The binder in this example covers a surface of helices, strands and loops that mixes aromatic and aliphatic side chains with charged ones. That surface belongs to a bacterial putative pyridoxamine 5'-phosphate oxidase-related FMN-binding protein, and the binder is a nanobody. Every structure and every effect on binding described here is computed, not measured.

Target sequence: MDLTDALTWAAKRKHGVLITIRSDGRPQSSDIVYGIRDGLFEISVTNGRAKTANMRRDPRVVLHLTDPATWSYVSFDARAELSESTKRAGDATSDLMVDYYAAVAGEPHPDLGEYRQAMADEGRLLVRLTPTGAVGQVH

Starting nanobody: QVQLQESGGGLVQAGGSLRLSCAASGNTARIIFMGWYRQAPGKEREFVAGIGVRRTDYADSVKGRFTISRDNAKNTVYLQMNSLKPEDTAVYYCAAESIDESYPYWGQGTQVTVSS

This is the structural model for those sequences.
Amino acid sequence: MDLTDALTWAAKRKHGVLITIRSDGRPQSSDIVYGIRDGLFEISVTNGRAKTANMRRDPRVVLHLTDPATWSYVSFDARAELSESTKRAGDATSDLMVDYYAAVAGEPHPDLGEYRQAMADEGRLLVRLTPTGAVGQVH
Amino acid sequence: QVQLQESGGGLVQAGGSLRLSCAASGNTARIIFMGWYRQAPGKEREFVAGIGVRRTDYADSVKGRFTISRDNAKNTVYLQMNSLKPEDTAVYYCAAESIDESYPYWGQGTQVTVSS
């Protein structure tokens, strides 16, 4: 499937199943919310989650999107790159998280200071997934 | 984590009104949408009304009768239910969707019973 066409289809959606590789080699699936910027998927995570640890160890992932209403699906092969965790409101990662919110919500958070502080309190970080291929059927 | 507490349910005669409240606590800065669903006995849970950052949405069956509103200072949404009908009888559940989690948070529900 053409990767540009797959990304155009994916941009109309926000939910998917992320598949990461556990230390024992078994796949782990997680439901996630993504945004897309500059042809990359963006996902908000915390360090305490299994998917985060898996991606730090092995950046190979699959992002699977399903639309049963149209009998459509796309599966992306991708590589993960993780930002630093948000350590304080106003740090570089908090800027990334503000942009992530705007991309997913379609508008900026109404109280950026509150949002930046929440990112720091949870130690949230941004994962960028670089898609390298796509297979699927869209109708 | 987000916790949701519903209140305001009860018994009311057809044509009457009730106002439901849902207060959110915990890390609420990530919430992008709060809404109400309902489930009648033997039926699936269905969407009623919701309020997002700049959008308000209603199920067709309640348009013109129900109004959702939000008090951001209290992290609380309200469902004003007017012109109630027996078919509105259900357990009403509050839901909150975060920007970065696929599954919403749910409250435990509040019963609304509309008698004829």

Numbering runs sequentially along each chain rather than following an antibody scheme. Each candidate carries substitutions in the nanobody and is compared with the current lead, initially the starting design.

## Positions 102 and 103

Ser102→Ala and Tyr103→Arg alter CDR3, where serine hydrogen-bonds to target His15 and the target Ile32 backbone, and tyrosine to target Asp31. With both substitutions, the modelled complex seems just as tightly bound. Alanine rests against target Asp31 and Ile32, while arginine forms a salt bridge with Asp31, perhaps offsetting the lost hydrogen bonds.

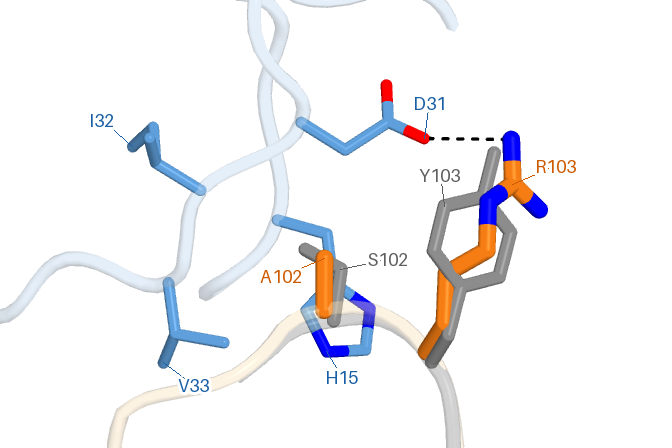
Ser102→Ala and Tyr103→Arg near target His15, Asp31 and Ile32, with old side chains gray, new ones orange and target residues blue. Throughout, dashed lines are the polar contacts of just the one model drawn; only those that persist from model to model count as bonds in the text.

## Leucine at 54

Arg54→Leu removes a CDR2 arginine that makes a salt bridge and a backbone hydrogen bond with target Glu107. Predicted affinity falls far below the current lead's. No reliable binding arrangement emerges; a hydrocarbon side chain probably suits this acidic neighbor poorly.

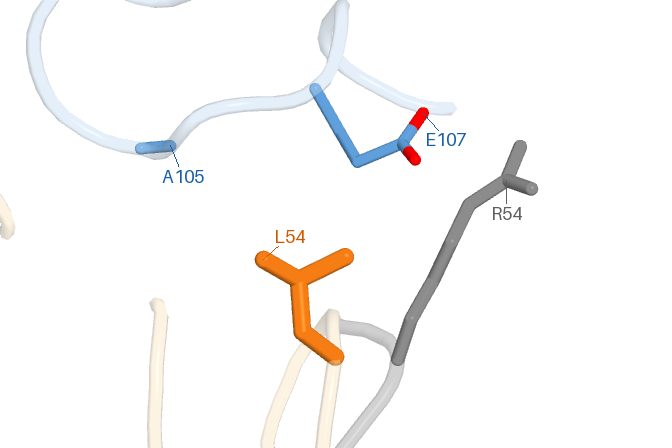
Arg54→Leu beside target Ala105 and Glu107.

## Lysine at 54

Arg54→Lys replaces the same partner of target Glu107. Here, predicted binding stays about where it was. Lysine only grazes the glutamate, suggesting that positive charge nearby matters more than a precise salt bridge.

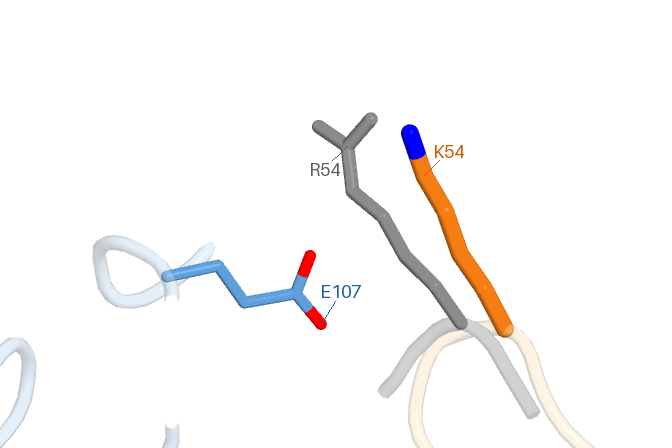
Arg54→Lys beside target Glu107.

## Tryptophan at 99

Ile99→Trp enlarges a CDR3 residue nestled against target Tyr100, Tyr101, Val104 and Ala105. The substitution renders the binder far less sticky in the prediction. The complex cannot be modelled with confidence, plausibly because the indole ring overfills this hydrophobic hollow.

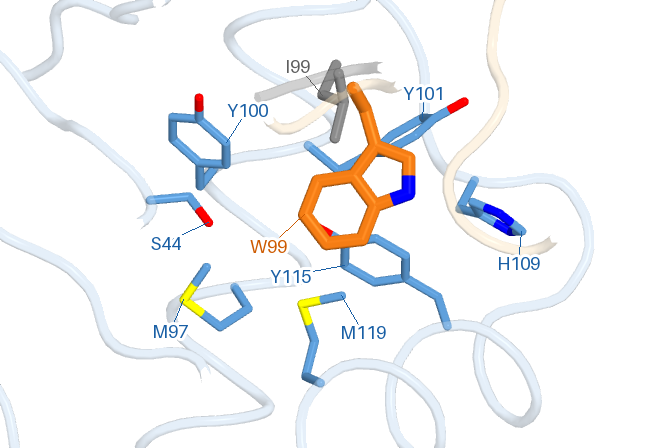
Ile99→Trp laid onto the earlier design's pose, among target Tyr100, Tyr101 and Tyr115.

## Positions 32 and 100

Ile32→Leu changes a CDR1 contact with target Tyr101, while Asp100→Lys replaces a CDR3 residue that hydrogen-bonds to target Ser44 and pairs with target Arg124. The predicted complex seems much more loosely bound, and its arrangement is uncertain. Repulsion between lysine and Arg124 is a reasonable suspect, but the two effects cannot be separated.

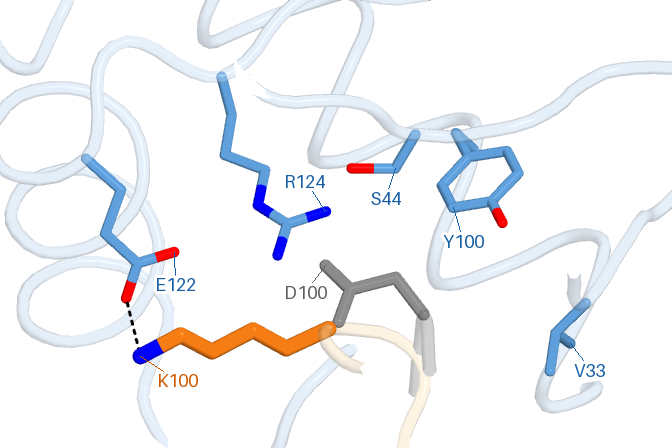
Asp100→Lys near target Ser44, Tyr100 and Arg124.

## Arginine at 29

Ala29→Arg lengthens a CDR1 residue that touches target Glu114 and hydrogen-bonds through its backbone to target His109. Computed affinity is greatly diminished. No dependable complex results, so this site may lack room for arginine despite the nearby negative charge.

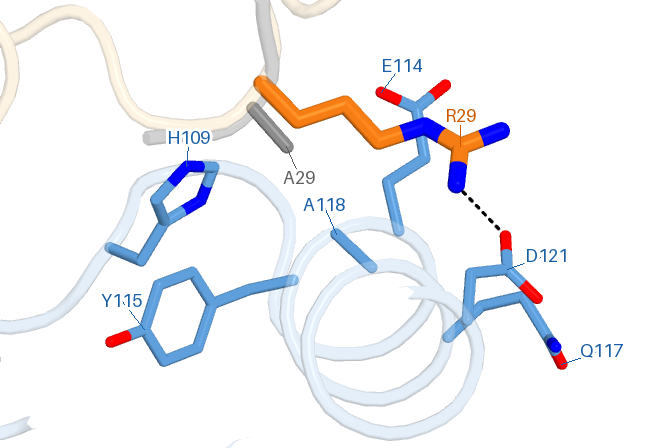
Ala29→Arg near target His109, Glu114 and Tyr115.

## Histidine at 103

Tyr103→His exchanges the ring that hydrogen-bonds to target Asp31. Binding is expected to stay much the same. Histidine preserves both that bond and the packing, which likely explains the tolerance, although binder Glu101 loses its salt bridge to target Arg124.

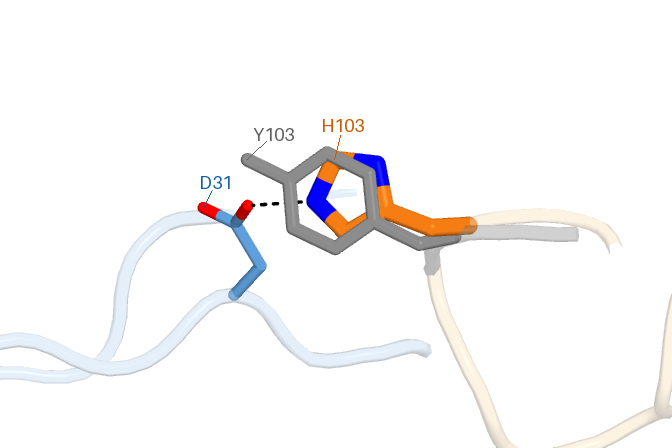
Tyr103→His beside target Asp31.

## Proline at 99

Ile99→Pro returns to the contact with target Tyr100, Tyr101, Val104 and Ala105. This makes the modelled binder much less sticky. Its placement becomes unreliable, possibly because proline constrains the CDR3 backbone and fills the hollow poorly.

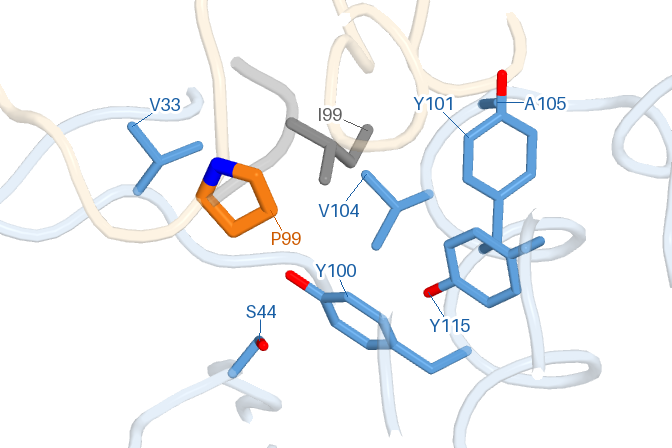
Ile99→Pro among target Tyr100, Tyr101, Val104 and Ala105.

## Glycine at 30

Arg30→Gly removes a CDR1 side chain that lies along target Met119 and Arg124 and forms a salt bridge with target Glu122. The computed complex seems more loosely bound. Glycine makes no stable contact, and binder Asp100 now lies close to the like-charged Glu122. Arginine apparently supplies both packing and charge balance, outweighing its proximity to Arg124.

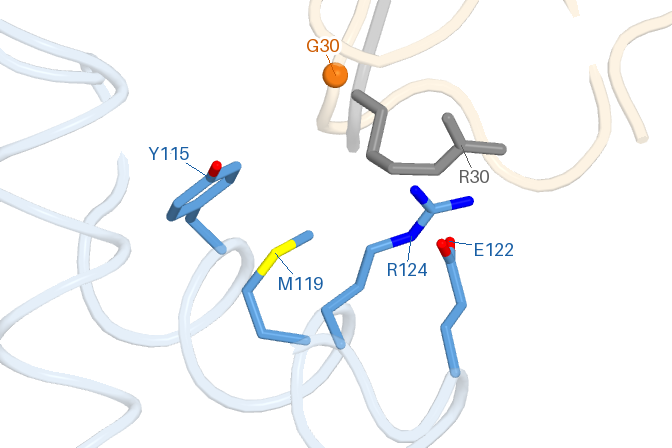
Arg30→Gly near target Met119, Glu122 and Arg124.

## Positions 99 and 102

Ile99→Val trims the residue in the hydrophobic hollow, and Ser102→Met replaces the hydrogen-bonding partner of target His15. Predicted affinity improves, and this candidate becomes the current lead. Valine still meets target Tyr100, Tyr101 and Val104, while methionine lies against target His15 and Asp31. Better nonpolar fit may be responsible, though neither substitution can take the credit alone.

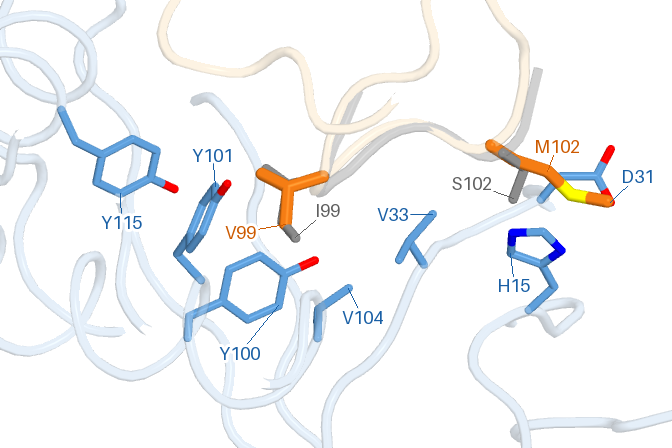
Ile99→Val and Ser102→Met with target His15, Asp31, Tyr100, Tyr101 and Val104.

## Isoleucine at 53

Val53→Ile extends a CDR2 residue resting on target Glu107. Modelled binding stays roughly level. Isoleucine keeps that contact, and its extra carbon seems to add little.

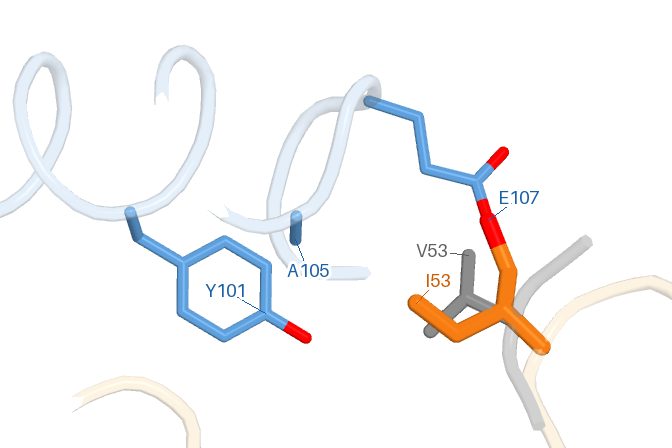
Val53→Ile near target Ala105 and Glu107.

## Positions 30 and 54

Arg30→Thr and Arg54→Lys replace arginines that contact target Met119 and Glu122, and target Glu107, respectively. Together they leave the binder less sticky in the prediction. Lysine still touches Glu107, but threonine only brushes the target, and binder Asp100 loses its salt bridge to target Arg124. Since lysine was tolerated earlier, position 30 is the likelier cause.

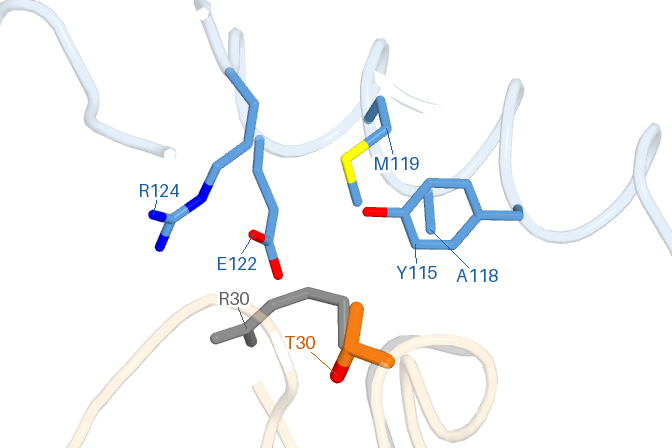
Arg30→Thr near target Met119, Glu122 and Arg124.

## Positions 29 and 99

Ala29→Tyr and Val99→Leu enlarge two residues, the first touching target Glu114 and Tyr115, the second target Tyr100, Tyr101 and Val104. The modelled complex seems more loosely bound. Tyrosine gains a hydrogen bond to target Glu122 and leucine reaches Tyr115, but binder Asn27 loses Glu122 and binder Arg30 loses target Met119. Added bulk may displace useful neighbors, with either substitution possibly responsible.

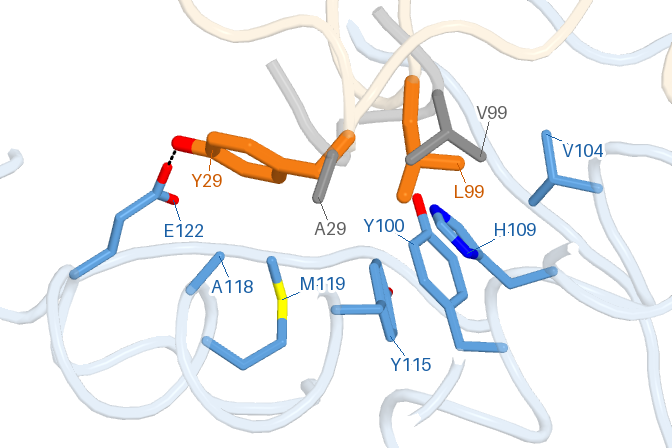
Ala29→Tyr and Val99→Leu near target Tyr100, Tyr115, Met119 and Glu122.

## Serine at 32

Ile32→Ser shrinks the residue lying against target Tyr101. Computed affinity improves, making this the current lead. Serine touches target Tyr101 and Ala105, and the backbones of binder Ile31 and Val53 gain hydrogen bonds to target Tyr101 and Glu107, respectively. A smaller side chain probably lets the loops settle closer, although binder Asn27 releases target Glu122.

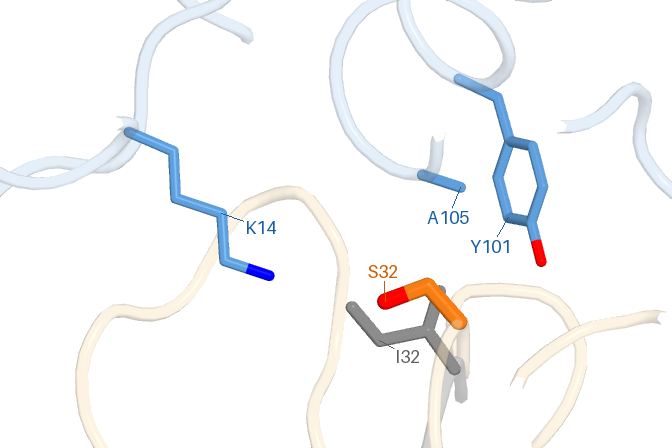
Ile32→Ser beside target Tyr101 and Ala105.

## Isoleucine at 102

Met102→Ile introduces branching against target His15 and Asp31. Predicted binding stays about where it was. Both contacts persist, suggesting that this site accepts different nonpolar shapes.

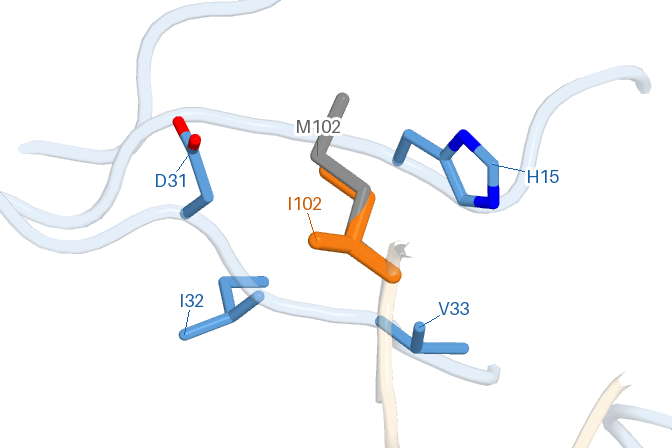
Met102→Ile beside target His15 and Asp31.

## Valine at 52

Gly52→Val adds a side chain where CDR2 scarcely reaches target Glu107. The substitution renders the modelled binder stickier, and the candidate becomes the current lead. Valine takes over the contact with target Ala105 from binder Ser32, probably filling a small nonpolar gap. Binder framework residue Asn72 now meets target Pro110 and binder Asp100 regains its hydrogen bond to target Ser44, though two backbone hydrogen bonds disappear.

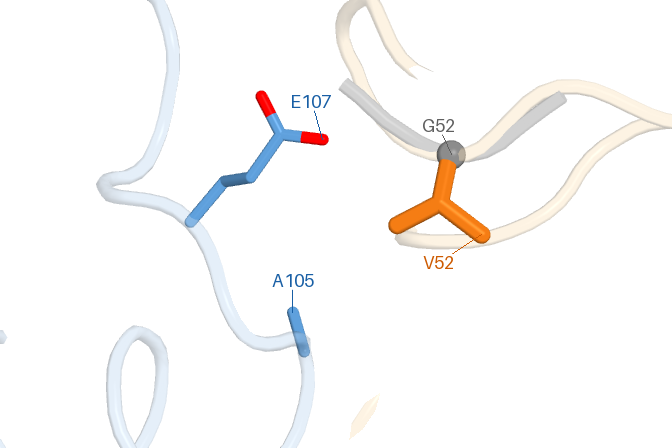
Gly52→Val near target Ala105 and Glu107.

## Glycine at 32

Ser32→Gly removes the side chain touching target Tyr101. The predicted complex seems just as tightly bound. Glycine makes only marginal contact, so smallness here appears more useful than serine's hydroxyl group.

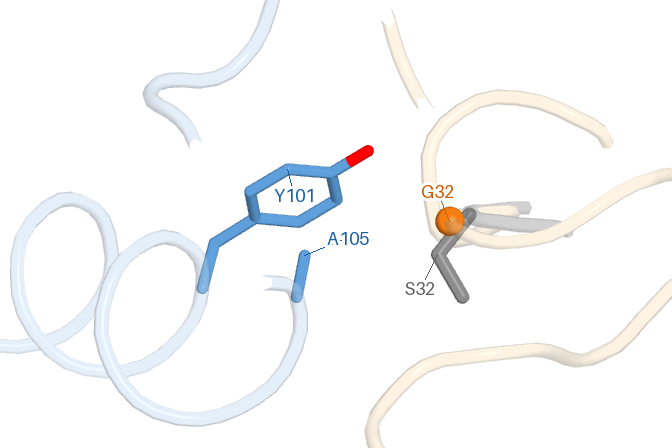
Ser32→Gly near target Tyr101 and Ala105.

## Threonine at 100

Asp100→Thr neutralizes the residue that hydrogen-bonds to target Ser44 and pairs with target Arg124. Expected affinity is retained. Threonine simply rests against Arg124, while the backbone of binder Val99 gains a hydrogen bond to target Tyr100. The salt bridge therefore seems dispensable.

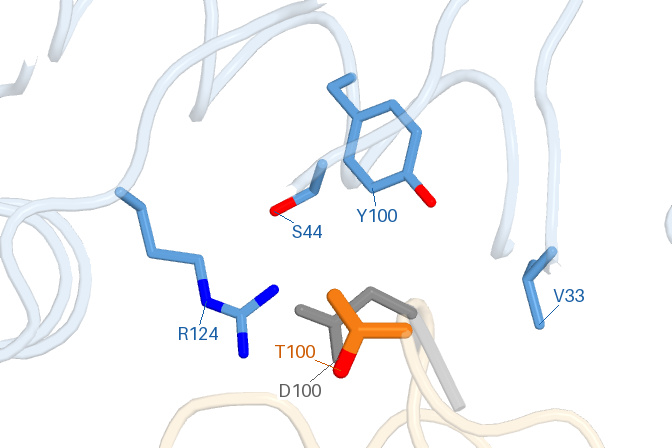
Asp100→Thr near target Ser44, Tyr100 and Arg124.

## The resulting design

The best design carries Ile32→Ser, Gly52→Val, Ile99→Val and Ser102→Met. Its predicted binding is far better than the starting nanobody's, and its interface is modelled with confidence.

Final nanobody: QVQLQESGGGLVQAGGSLRLSCAASGNTARISFMGWYRQAPGKEREFVAGIVVRRTDYADSVKGRFTISRDNAKNTVYLQMNSLKPEDTAVYYCAAESVDEMYPYWGQGTQVTVSS

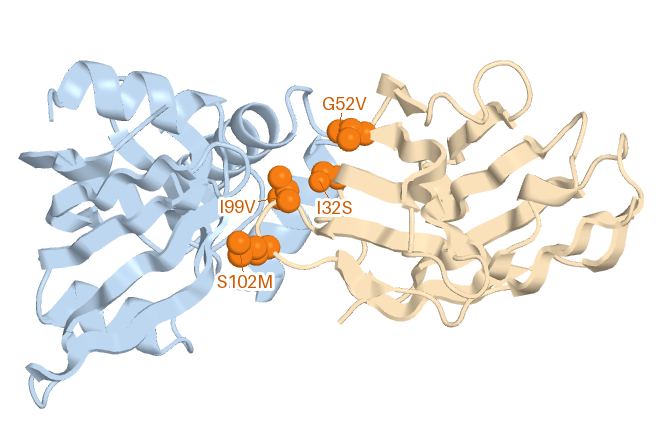
The whole final complex, with the target pale blue, the binder pale orange and side chains that differ from the start shown as orange spheres.

## What the target wants

The predictions favor compact side chains around target Tyr100, Tyr101, Val104 and Ala105: valine at binder positions 52 and 99, and serine or glycine at 32. They also favor arginine at binder position 30, facing target Met119 and Glu122, and arginine or lysine at 54, facing target Glu107. Alanine remains the preferred residue tested at binder position 29.

Elsewhere the models allow more freedom. Binder position 102 accepts methionine or isoleucine against target His15, position 103 accepts tyrosine or histidine as a hydrogen-bonding partner for target Asp31, and position 100 accepts aspartate or threonine beside target Arg124.

The predictions argue against tryptophan or proline at binder position 99, leucine at 54, arginine at 29 and shortening the arginine at 30. Lysine at 100, leucine at 32 or 99, and tyrosine at 29 also warrant caution, although each was tested only alongside another substitution.